# A minibinder against a DUF2226 protein from Stygiolobus

The target is a DUF2226 domain-containing protein from Stygiolobus, and the sequence used may represent just one domain. The site spans a helix and a neighbouring strand, mixing nonpolar and aromatic side chains with several glutamates.

Target sequence: MVELKNDERIFRFVMKFIELREKLGDNLIKVTLEENKNEIVVYVRDKVDFTIDSVKFKSIKEELKEKLTQINGVRKVIFEENKVKVFVDKIYPELFETVSVTVYEIGKEFGEEIEWEIEEIT

The starting binder has 64 residues and two helices: MYQTWIPMDERMWRYMYRQFARWARRIRERGGRSSRDDEQMERVREALAARMAAFERARRRRRA

In silico complex, binder last:
């Protein structure tokens, strides 16, 4: 939920959006205002190495890597053009479900349907 | 991640089934499919079916 209090806040948001679009190109997924109303959250594909005042960046690849590697049994996460590959010790029901739910929830947050593959490390 | 959760979203189940189907198809297409591969697929299939049944039971109770 977004609350805008005045024309100045709207104008500032529009100016930052233009700047972000120019800097990020295809890396930009979406831009939102958080319920705290003082923070712009920018969703990107790959991590950026710059900062913008009053902007928080979230990367889909960094979120996937962080969350998936925290799952017991997940050893490595590799990103390909249109999917993420998850390498595990052994495939069993709870692991498959946990990976699936994790990827689903991140996809829901970013507004992206994420395709993934799972493989055992040999 | 909570292992005792009850599914609350039909879209999540459709997603999980799509991912299972893709995984199973990839194994079949790879060749050299073993009885171990069959056992893994059946275990995952059974687990997903059980979760879906629990979801449908909860859904029915809300409508009664």
């Amino acid at each position: 939920m977004v609350e805008l209090k005045n024309d100045e806040r709207i104008f500032r948001f529009v100016m930052k959006f233009i700047e972000l679009r120019e800097k990020l190109g295809d890396n930009l997924i979406k831009v939102t205002l958080e319920e705290n109303k003082n923070e712009i959250v920018v969703y990107v594909r790959d991590k950026v190495d710059f900062t913008i005042d009053s902007v928080k960046f979230k990367s889909i690849k960094e979120e996937l890597k962080e969350k998936l590697t925290q799952i017991n049994g997940v050893r490595k996460v590799i990103f390909e053009e249109n999917k993420v590959k998850v390498f595990v010790d052994k495939i069993y029901p709870e692991l498959f479900e946990t990976v699936s739910v994790t990827v689903y929830e991140i996809g829901k947050e970013f507004g992206e349907e994420i395709e993934w593959e799972i493989e055992e490390i040999t | 991640m909570y292992q005792t959760w009850i599914p609350m979203d039909e879209r999540m189940w459709r997603y999980m089934y799509r991912q299972f189907a893709r995984w199973a198809r990839r194994i079949r297409e790879r060749g050299g499919r073993s009885s171990r591969d069959d056992e893994q697929m059946e275990r995952v299939r059974e687990a997903l079916a059980a979760r879906m049944a629990a979801f449908e039971r909860a859904r029915r109770r809300r409508r009664a």

Every structure and outcome here is a model's prediction, and none comes from the bench. Each mutant is made from the running best and compared with it. Residues numbered up to 64 are the binder's, and the higher numbers named are the target's.

## The two helices and the amino terminus

The first mutant combines Gln3Glu, Tyr15Met, Phe20Lys and Arg51Asn. Loop residue Gln3 has no steady contact. In helix 1, Tyr15 packs on target Tyr104 and hydrogen-bonds to Trp116 and the Ile114 backbone, while Phe20 rests on Phe96. In helix 2, Arg51 forms a salt bridge with Glu97.

For predicted binding, the combination is harmful. The pose shifts, Met15 keeps only the Tyr104 packing, Lys20 loses Phe96, and Asn51 trades the salt bridge for backbone hydrogen bonds. Any of these losses could contribute.

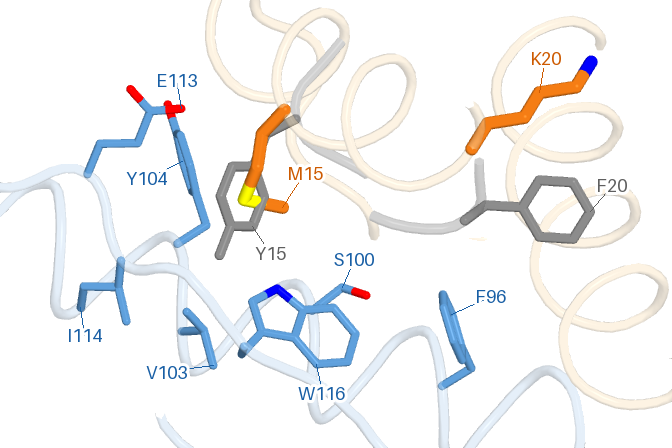
Tyr15Met and Phe20Lys near target Phe96, Tyr104, Ile114 and Trp116, with old side chains gray, new ones orange and target residues blue. Dashes in these pictures mark polar contacts in a single prediction; the description keeps to bonds found in a majority of the models.

Next come Met1Asn, Arg26His and Arg43Ile. Met1 has no stable partner, Arg26 in helix 1 pairs with target Glu117, and Arg43 in helix 2 lies against Pro93. The prediction flags a possible large loss of affinity. No reliable pose emerges. Histidine, shorter and mostly uncharged, may be a poor partner for the glutamate, though it is not tested alone.

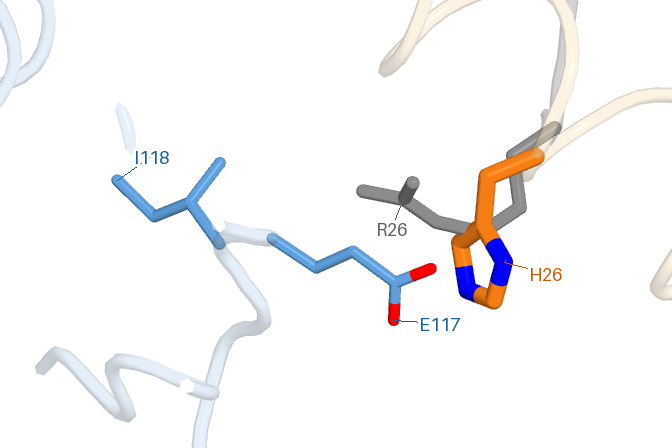
Arg26His beside target Glu117 and Ile118.

Another mutant carries Arg11Leu, Tyr15Phe, Arg18Ile and Arg43Gln. Binder Arg11 and Tyr15 both touch target Tyr104, Arg18 pairs with Glu113, and Arg43 meets Pro93. Its predicted binding is far weaker than that of the running best, and the model cannot place it with confidence. Losing three positive charges and the tyrosine hydroxyl plausibly costs much on an acidic surface.

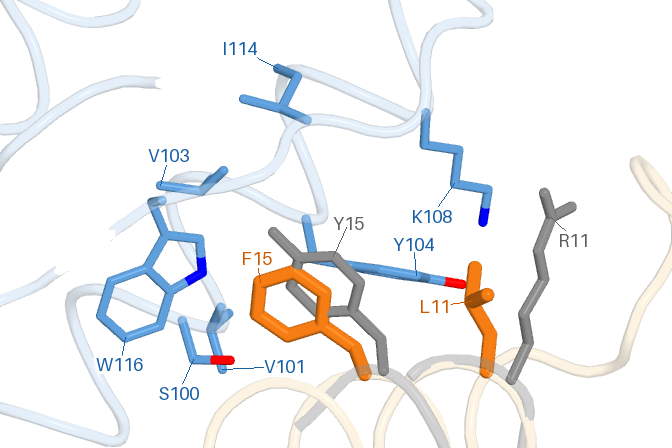
Tyr15Phe and Arg11Leu near target Tyr104, Ile114 and Trp116.

Gln3Asn shortens a loop residue that has no lasting hold on the target. Swapping it in is expected to leave an about equally good binder. Asn3 also finds no partner, which probably explains the indifference. The starting design remains the running best.

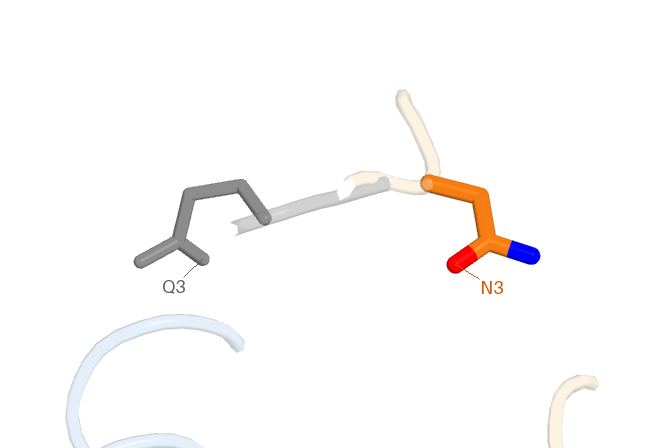
Gln3Asn, with no target residue near enough to draw.

## Along the target helix

Ala47Leu enlarges a helix 2 residue whose methyl group touches target Pro93. For predicted binding, the substitution is beneficial. Leu47 keeps Pro93 and also reaches Glu94 and Glu97. The larger side chain probably covers surface that alanine leaves open, since even glutamate offers methylene groups to pack against. This mutant becomes the running best.

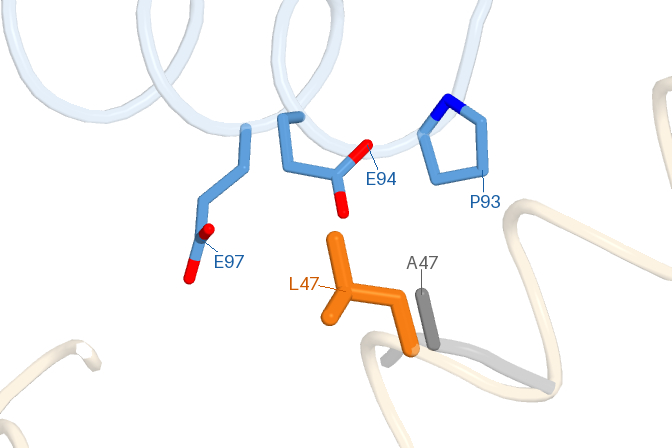
Ala47Leu with target Pro93, Glu94 and Glu97.

Trp5Glu, Met12Ser, Gln19Met and Ala64Gln arrive together. Loop residues Trp5 and Ala64 have no steady contact in the running best. In helix 1, Met12 lies on target Val101 and Tyr104, and Gln19 on Trp116. The model flags a possible steep drop in affinity and finds no dependable pose. Serine is probably too small and polar to replace the methionine's packing, but the other substitutions may share the blame.

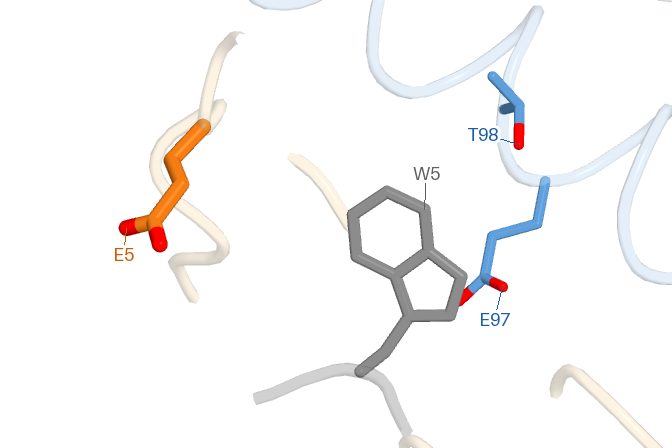
Trp5Glu near target Glu97 and Thr98.

Arg18Glu, Phe20Gly and Val44Leu alter the binder's salt bridge to target Glu113 and two of its contacts with Phe96, one from each helix. Binding is computed to be much weaker than that of the running best, and the placement is uncertain. Glu18 would face a like charge, while glycine removes a ring and tends to destabilize helices. Leu44 cannot be judged in such company.

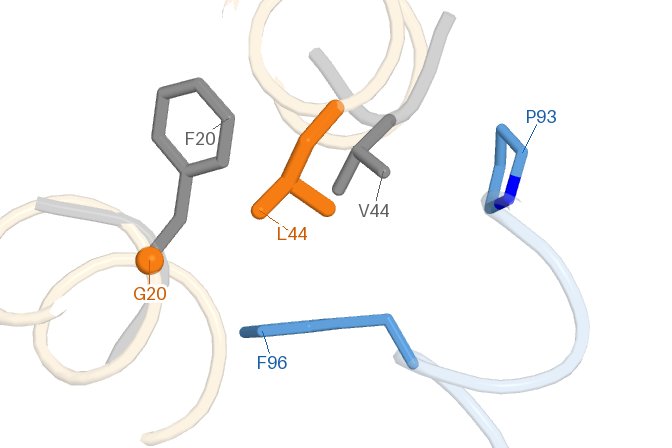
Val44Leu and Phe20Gly beside target Pro93 and Phe96.

The next mutant has Asp9Phe, Tyr15Phe, Phe20Leu and Arg51Lys. Binder Asp9 only grazes target Tyr104 and Lys108, Tyr15 hydrogen-bonds to Ile114 and Trp116, Phe20 meets Phe96, and Arg51 pairs with Glu97. These swaps are predicted to leave a far weaker binder, with no convincing pose. Three look conservative, yet they remove a hydroxyl, a ring and a guanidinium group, and the costs may add up.

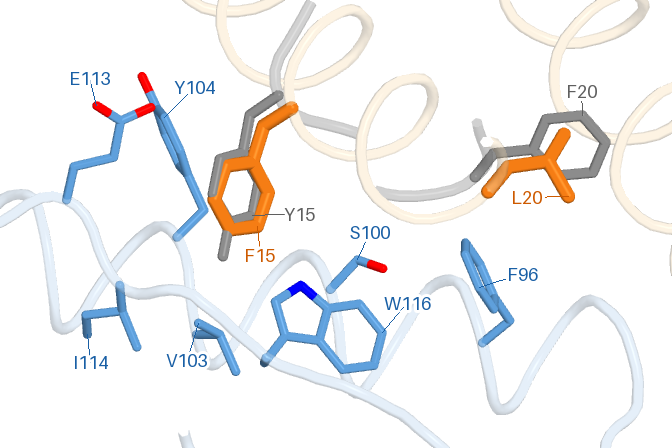
Tyr15Phe and Phe20Leu near target Phe96, Tyr104 and Trp116.

## The rim and the binder's tail

Met8Asp changes a helix 1 residue that just brushes target Glu97 and Val101. For predicted binding, it is inconsequential. Asp8 makes no steady contact, and the methionine apparently had little to lose. The substitution is not kept at this stage.

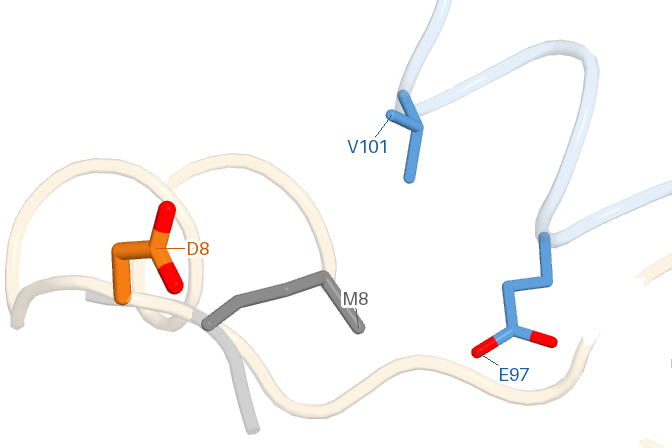
Met8Asp near target Glu97 and Val101.

Arg61Ala removes a charge late in helix 2, where arginine has no target partner. The prediction is that affinity probably stays put. Ala61 likewise lies off the interface, and a new hydrogen bond from binder Asp9 to target Tyr104 brings no evident benefit. The running best keeps Arg61.

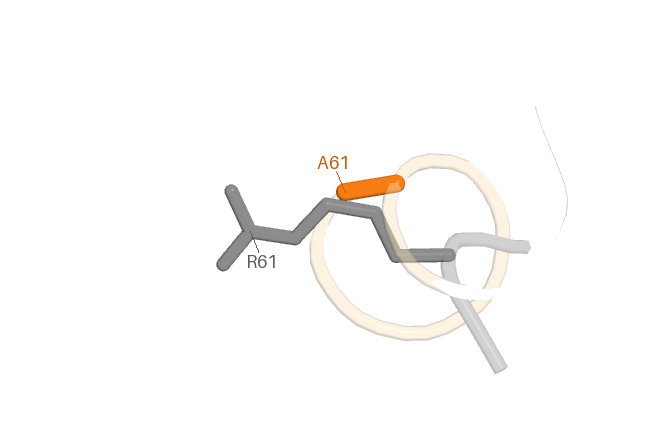
Arg61Ala, with no target residue within drawing range.

Arg18Phe replaces only the binder's salt-bridge partner for target Glu113. Modelled binding is far weaker than that of the running best, and no trustworthy pose remains. This single substitution suggests that the charge pair matters, which fits the earlier mutants carrying isoleucine or glutamate here.

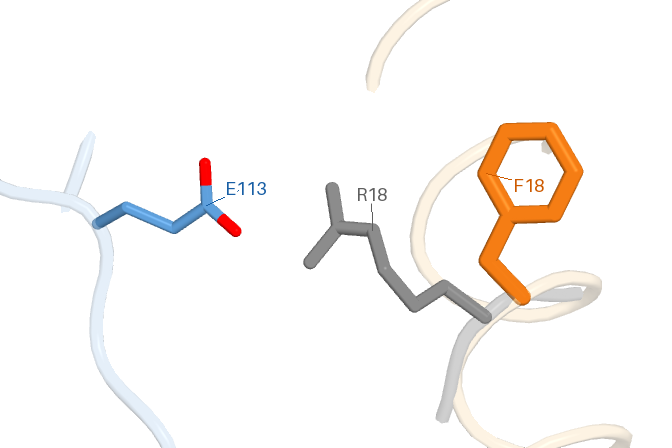
Arg18Phe beside target Glu113.

## The aromatic patch and the strand

Asp9Met, Trp23Val and Arg26Gln all fall in helix 1. Asp9 skims target Tyr104 and Lys108, Trp23 spans Ile91, Phe96 and Ile118, and Arg26 pairs with Glu117. Swapping them in is expected to weaken binding greatly, and the model settles on no clear pose. Valine probably cannot fill the space of an indole ring, and glutamine cannot form the salt bridge.

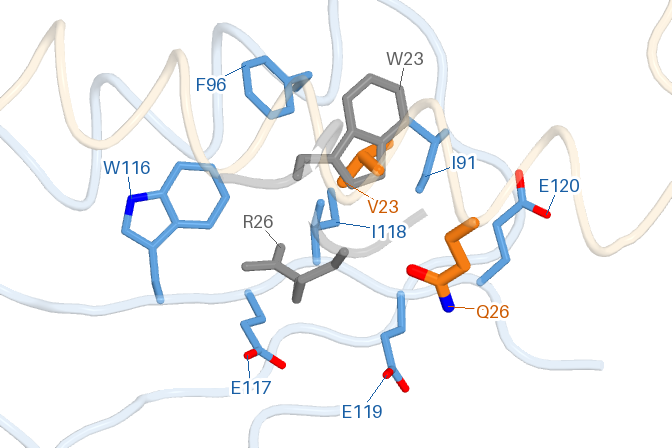
Trp23Val and Arg26Gln near target Ile91, Phe96, Glu117 and Ile118.

Gln19Met, Arg26Asn and Val44Tyr change residues that touch target Trp116, Glu117 and Phe96, respectively. For predicted binding, the set is very harmful, leaving the placement unresolved. The charge at position 26 is gone again, and tyrosine may crowd a space that holds valine. The effects cannot be separated.

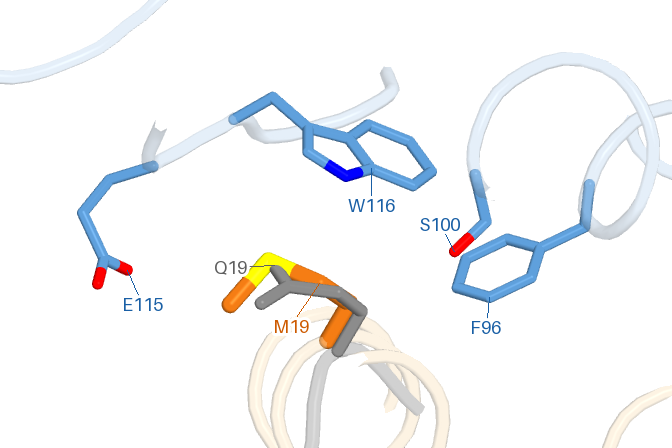
Gln19Met near target Glu115 and Trp116.

Tyr15Trp enlarges the binder ring that lies on target Tyr104 and hydrogen-bonds to Ile114 and Trp116. The prediction flags a possible major loss of affinity. Trp15 packs against Val103, Tyr104 and Trp116, and binder Gln19 gains a hydrogen bond to Trp116, but both of the tyrosine's hydrogen bonds vanish. Broader packing apparently cannot replace a well-placed hydroxyl, which methionine and phenylalanine also lack.

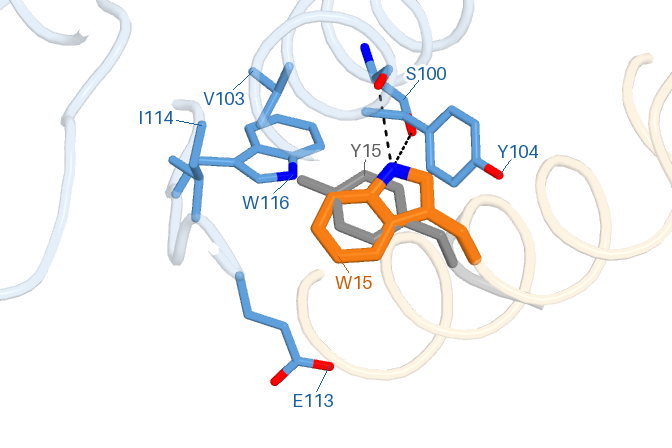
Tyr15Trp among target Val103, Tyr104, Ile114 and Trp116.

## Helix 2 and the amino-terminal end

Val44Ala trims a helix 2 residue that rests on target Phe96. Its binding is predicted to be far weaker than that of the running best, with no credible pose. Removing two methyl groups probably leaves a gap against the ring.

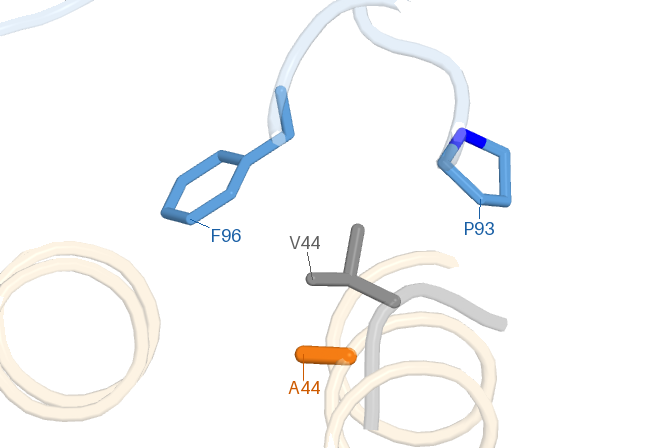
Val44Ala beside target Pro93 and Phe96.

Met1Thr, Met8Leu, Phe20Tyr and Gln40Lys come as a group. Met1 has no steady partner, Met8 brushes target Glu97 and Val101, and Phe20 touches Phe96. Gln40, in helix 2, hydrogen-bonds to Glu120 and the Ile91 backbone.

The swaps are expected to leave a weaker binder. Tyr20 still meets Phe96, and Lys40 forms a salt bridge with Glu120, but the glutamine's hydrogen bonds disappear, as does binder Arg36's bridge to Glu120. The contacts do not single out a cause.

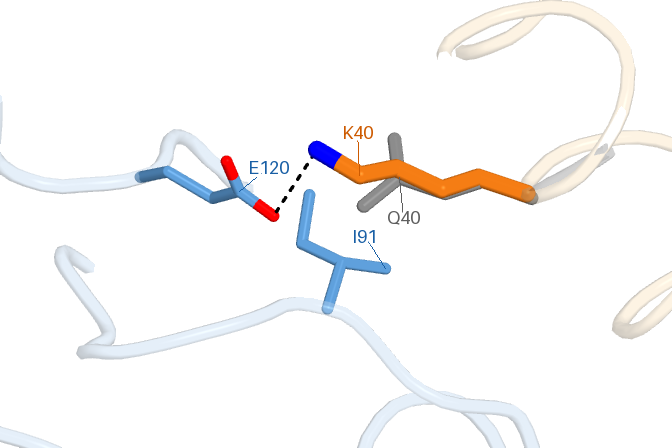
Gln40Lys with target Ile91 and Glu120.

Another mutant joins Met8Asp, Trp13Val and Val44Ile. Met8 lies lightly against target Glu97 and Val101, Trp13 in helix 1 has no steady contact, and Val44 touches Phe96. For predicted binding, the combination is beneficial, and it becomes the running best.

Ile44 reaches Pro93 as well as Phe96, and binder Trp5 packs on Val101, although Asp8 sits near the like-charged Glu105. Fuller packing at position 44 would fit the alanine result, but the gain belongs to the group.

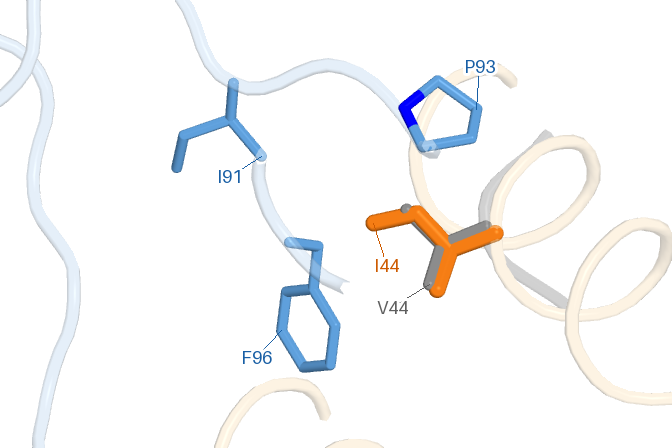
Val44Ile near target Ile91, Pro93 and Phe96.

Thr4Pro, Gln40Lys, Leu48Ile and Phe55Ala follow. Loop residue Thr4 and helix 2 residues Leu48 and Phe55 have no steady target contact, while Gln40 hydrogen-bonds to target Ile91 and Glu120. The prediction flags a possible affinity gain, and all four are carried forward.

Lys40 again pairs with Glu120 in place of Arg36. Binder Asp8 now hydrogen-bonds to Tyr104 and forms a salt bridge with Lys108, while Trp5 leaves Val101. Proline may reshape the nearby loop, but that is untested. Lys40 also appears in a weaker mutant, so it cannot simply take the credit.

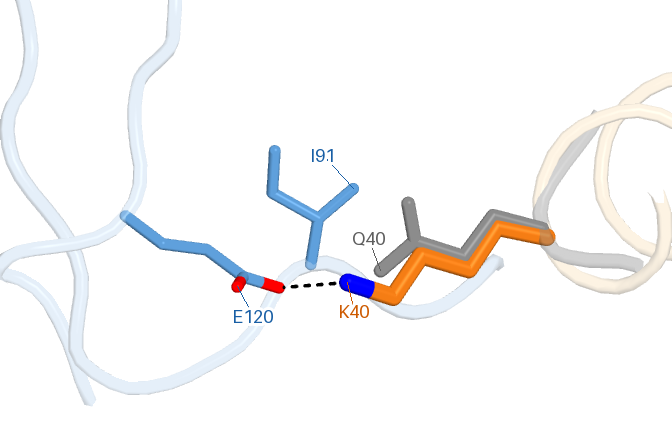
Gln40Lys beside target Ile91 and Glu120.

## The whole interface

This last mutant is the best overall, with a confidently modelled interface and predicted binding far better than the start's. It carries Thr4Pro, Met8Asp, Trp13Val, Gln40Lys, Val44Ile, Ala47Leu, Leu48Ile and Phe55Ala.

Final sequence: MYQPWIPDDERMVRYMYRQFARWARRIRERGGRSSRDDEKMERIRELIAARMAAAERARRRRRA

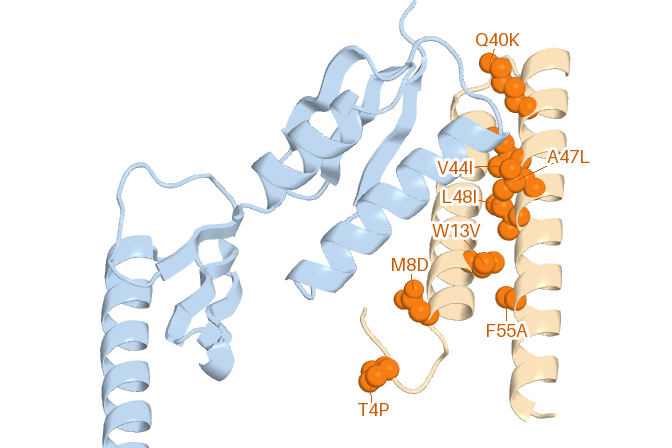
The final complex, with the target pale blue, the binder pale orange and side chains that differ from the start as orange spheres.

The predictions favor a nonpolar core over target Pro93 and Phe96, with leucine at binder position 47 and a branched aliphatic residue such as isoleucine at 44. Binder Phe20 and Trp23 complete this core, and Met12 and Met16 cover the target helix, though none of these four is tested alone.

They also favor tyrosine at position 15, hydrogen-bonding to target Ile114 and Trp116, and arginine at 18, opposite Glu113. Evidence is less direct for Arg26, Lys40 and Arg51, which face target Glu117, Glu120 and Glu97, and for Asp8 beside Lys108. Positions 3 and 61 tolerate the single substitutions tried. The changes to avoid, by these predictions, are shrinking the core side chains, removing the hydroxyl at position 15, and stripping the positive charges that meet the target's glutamates.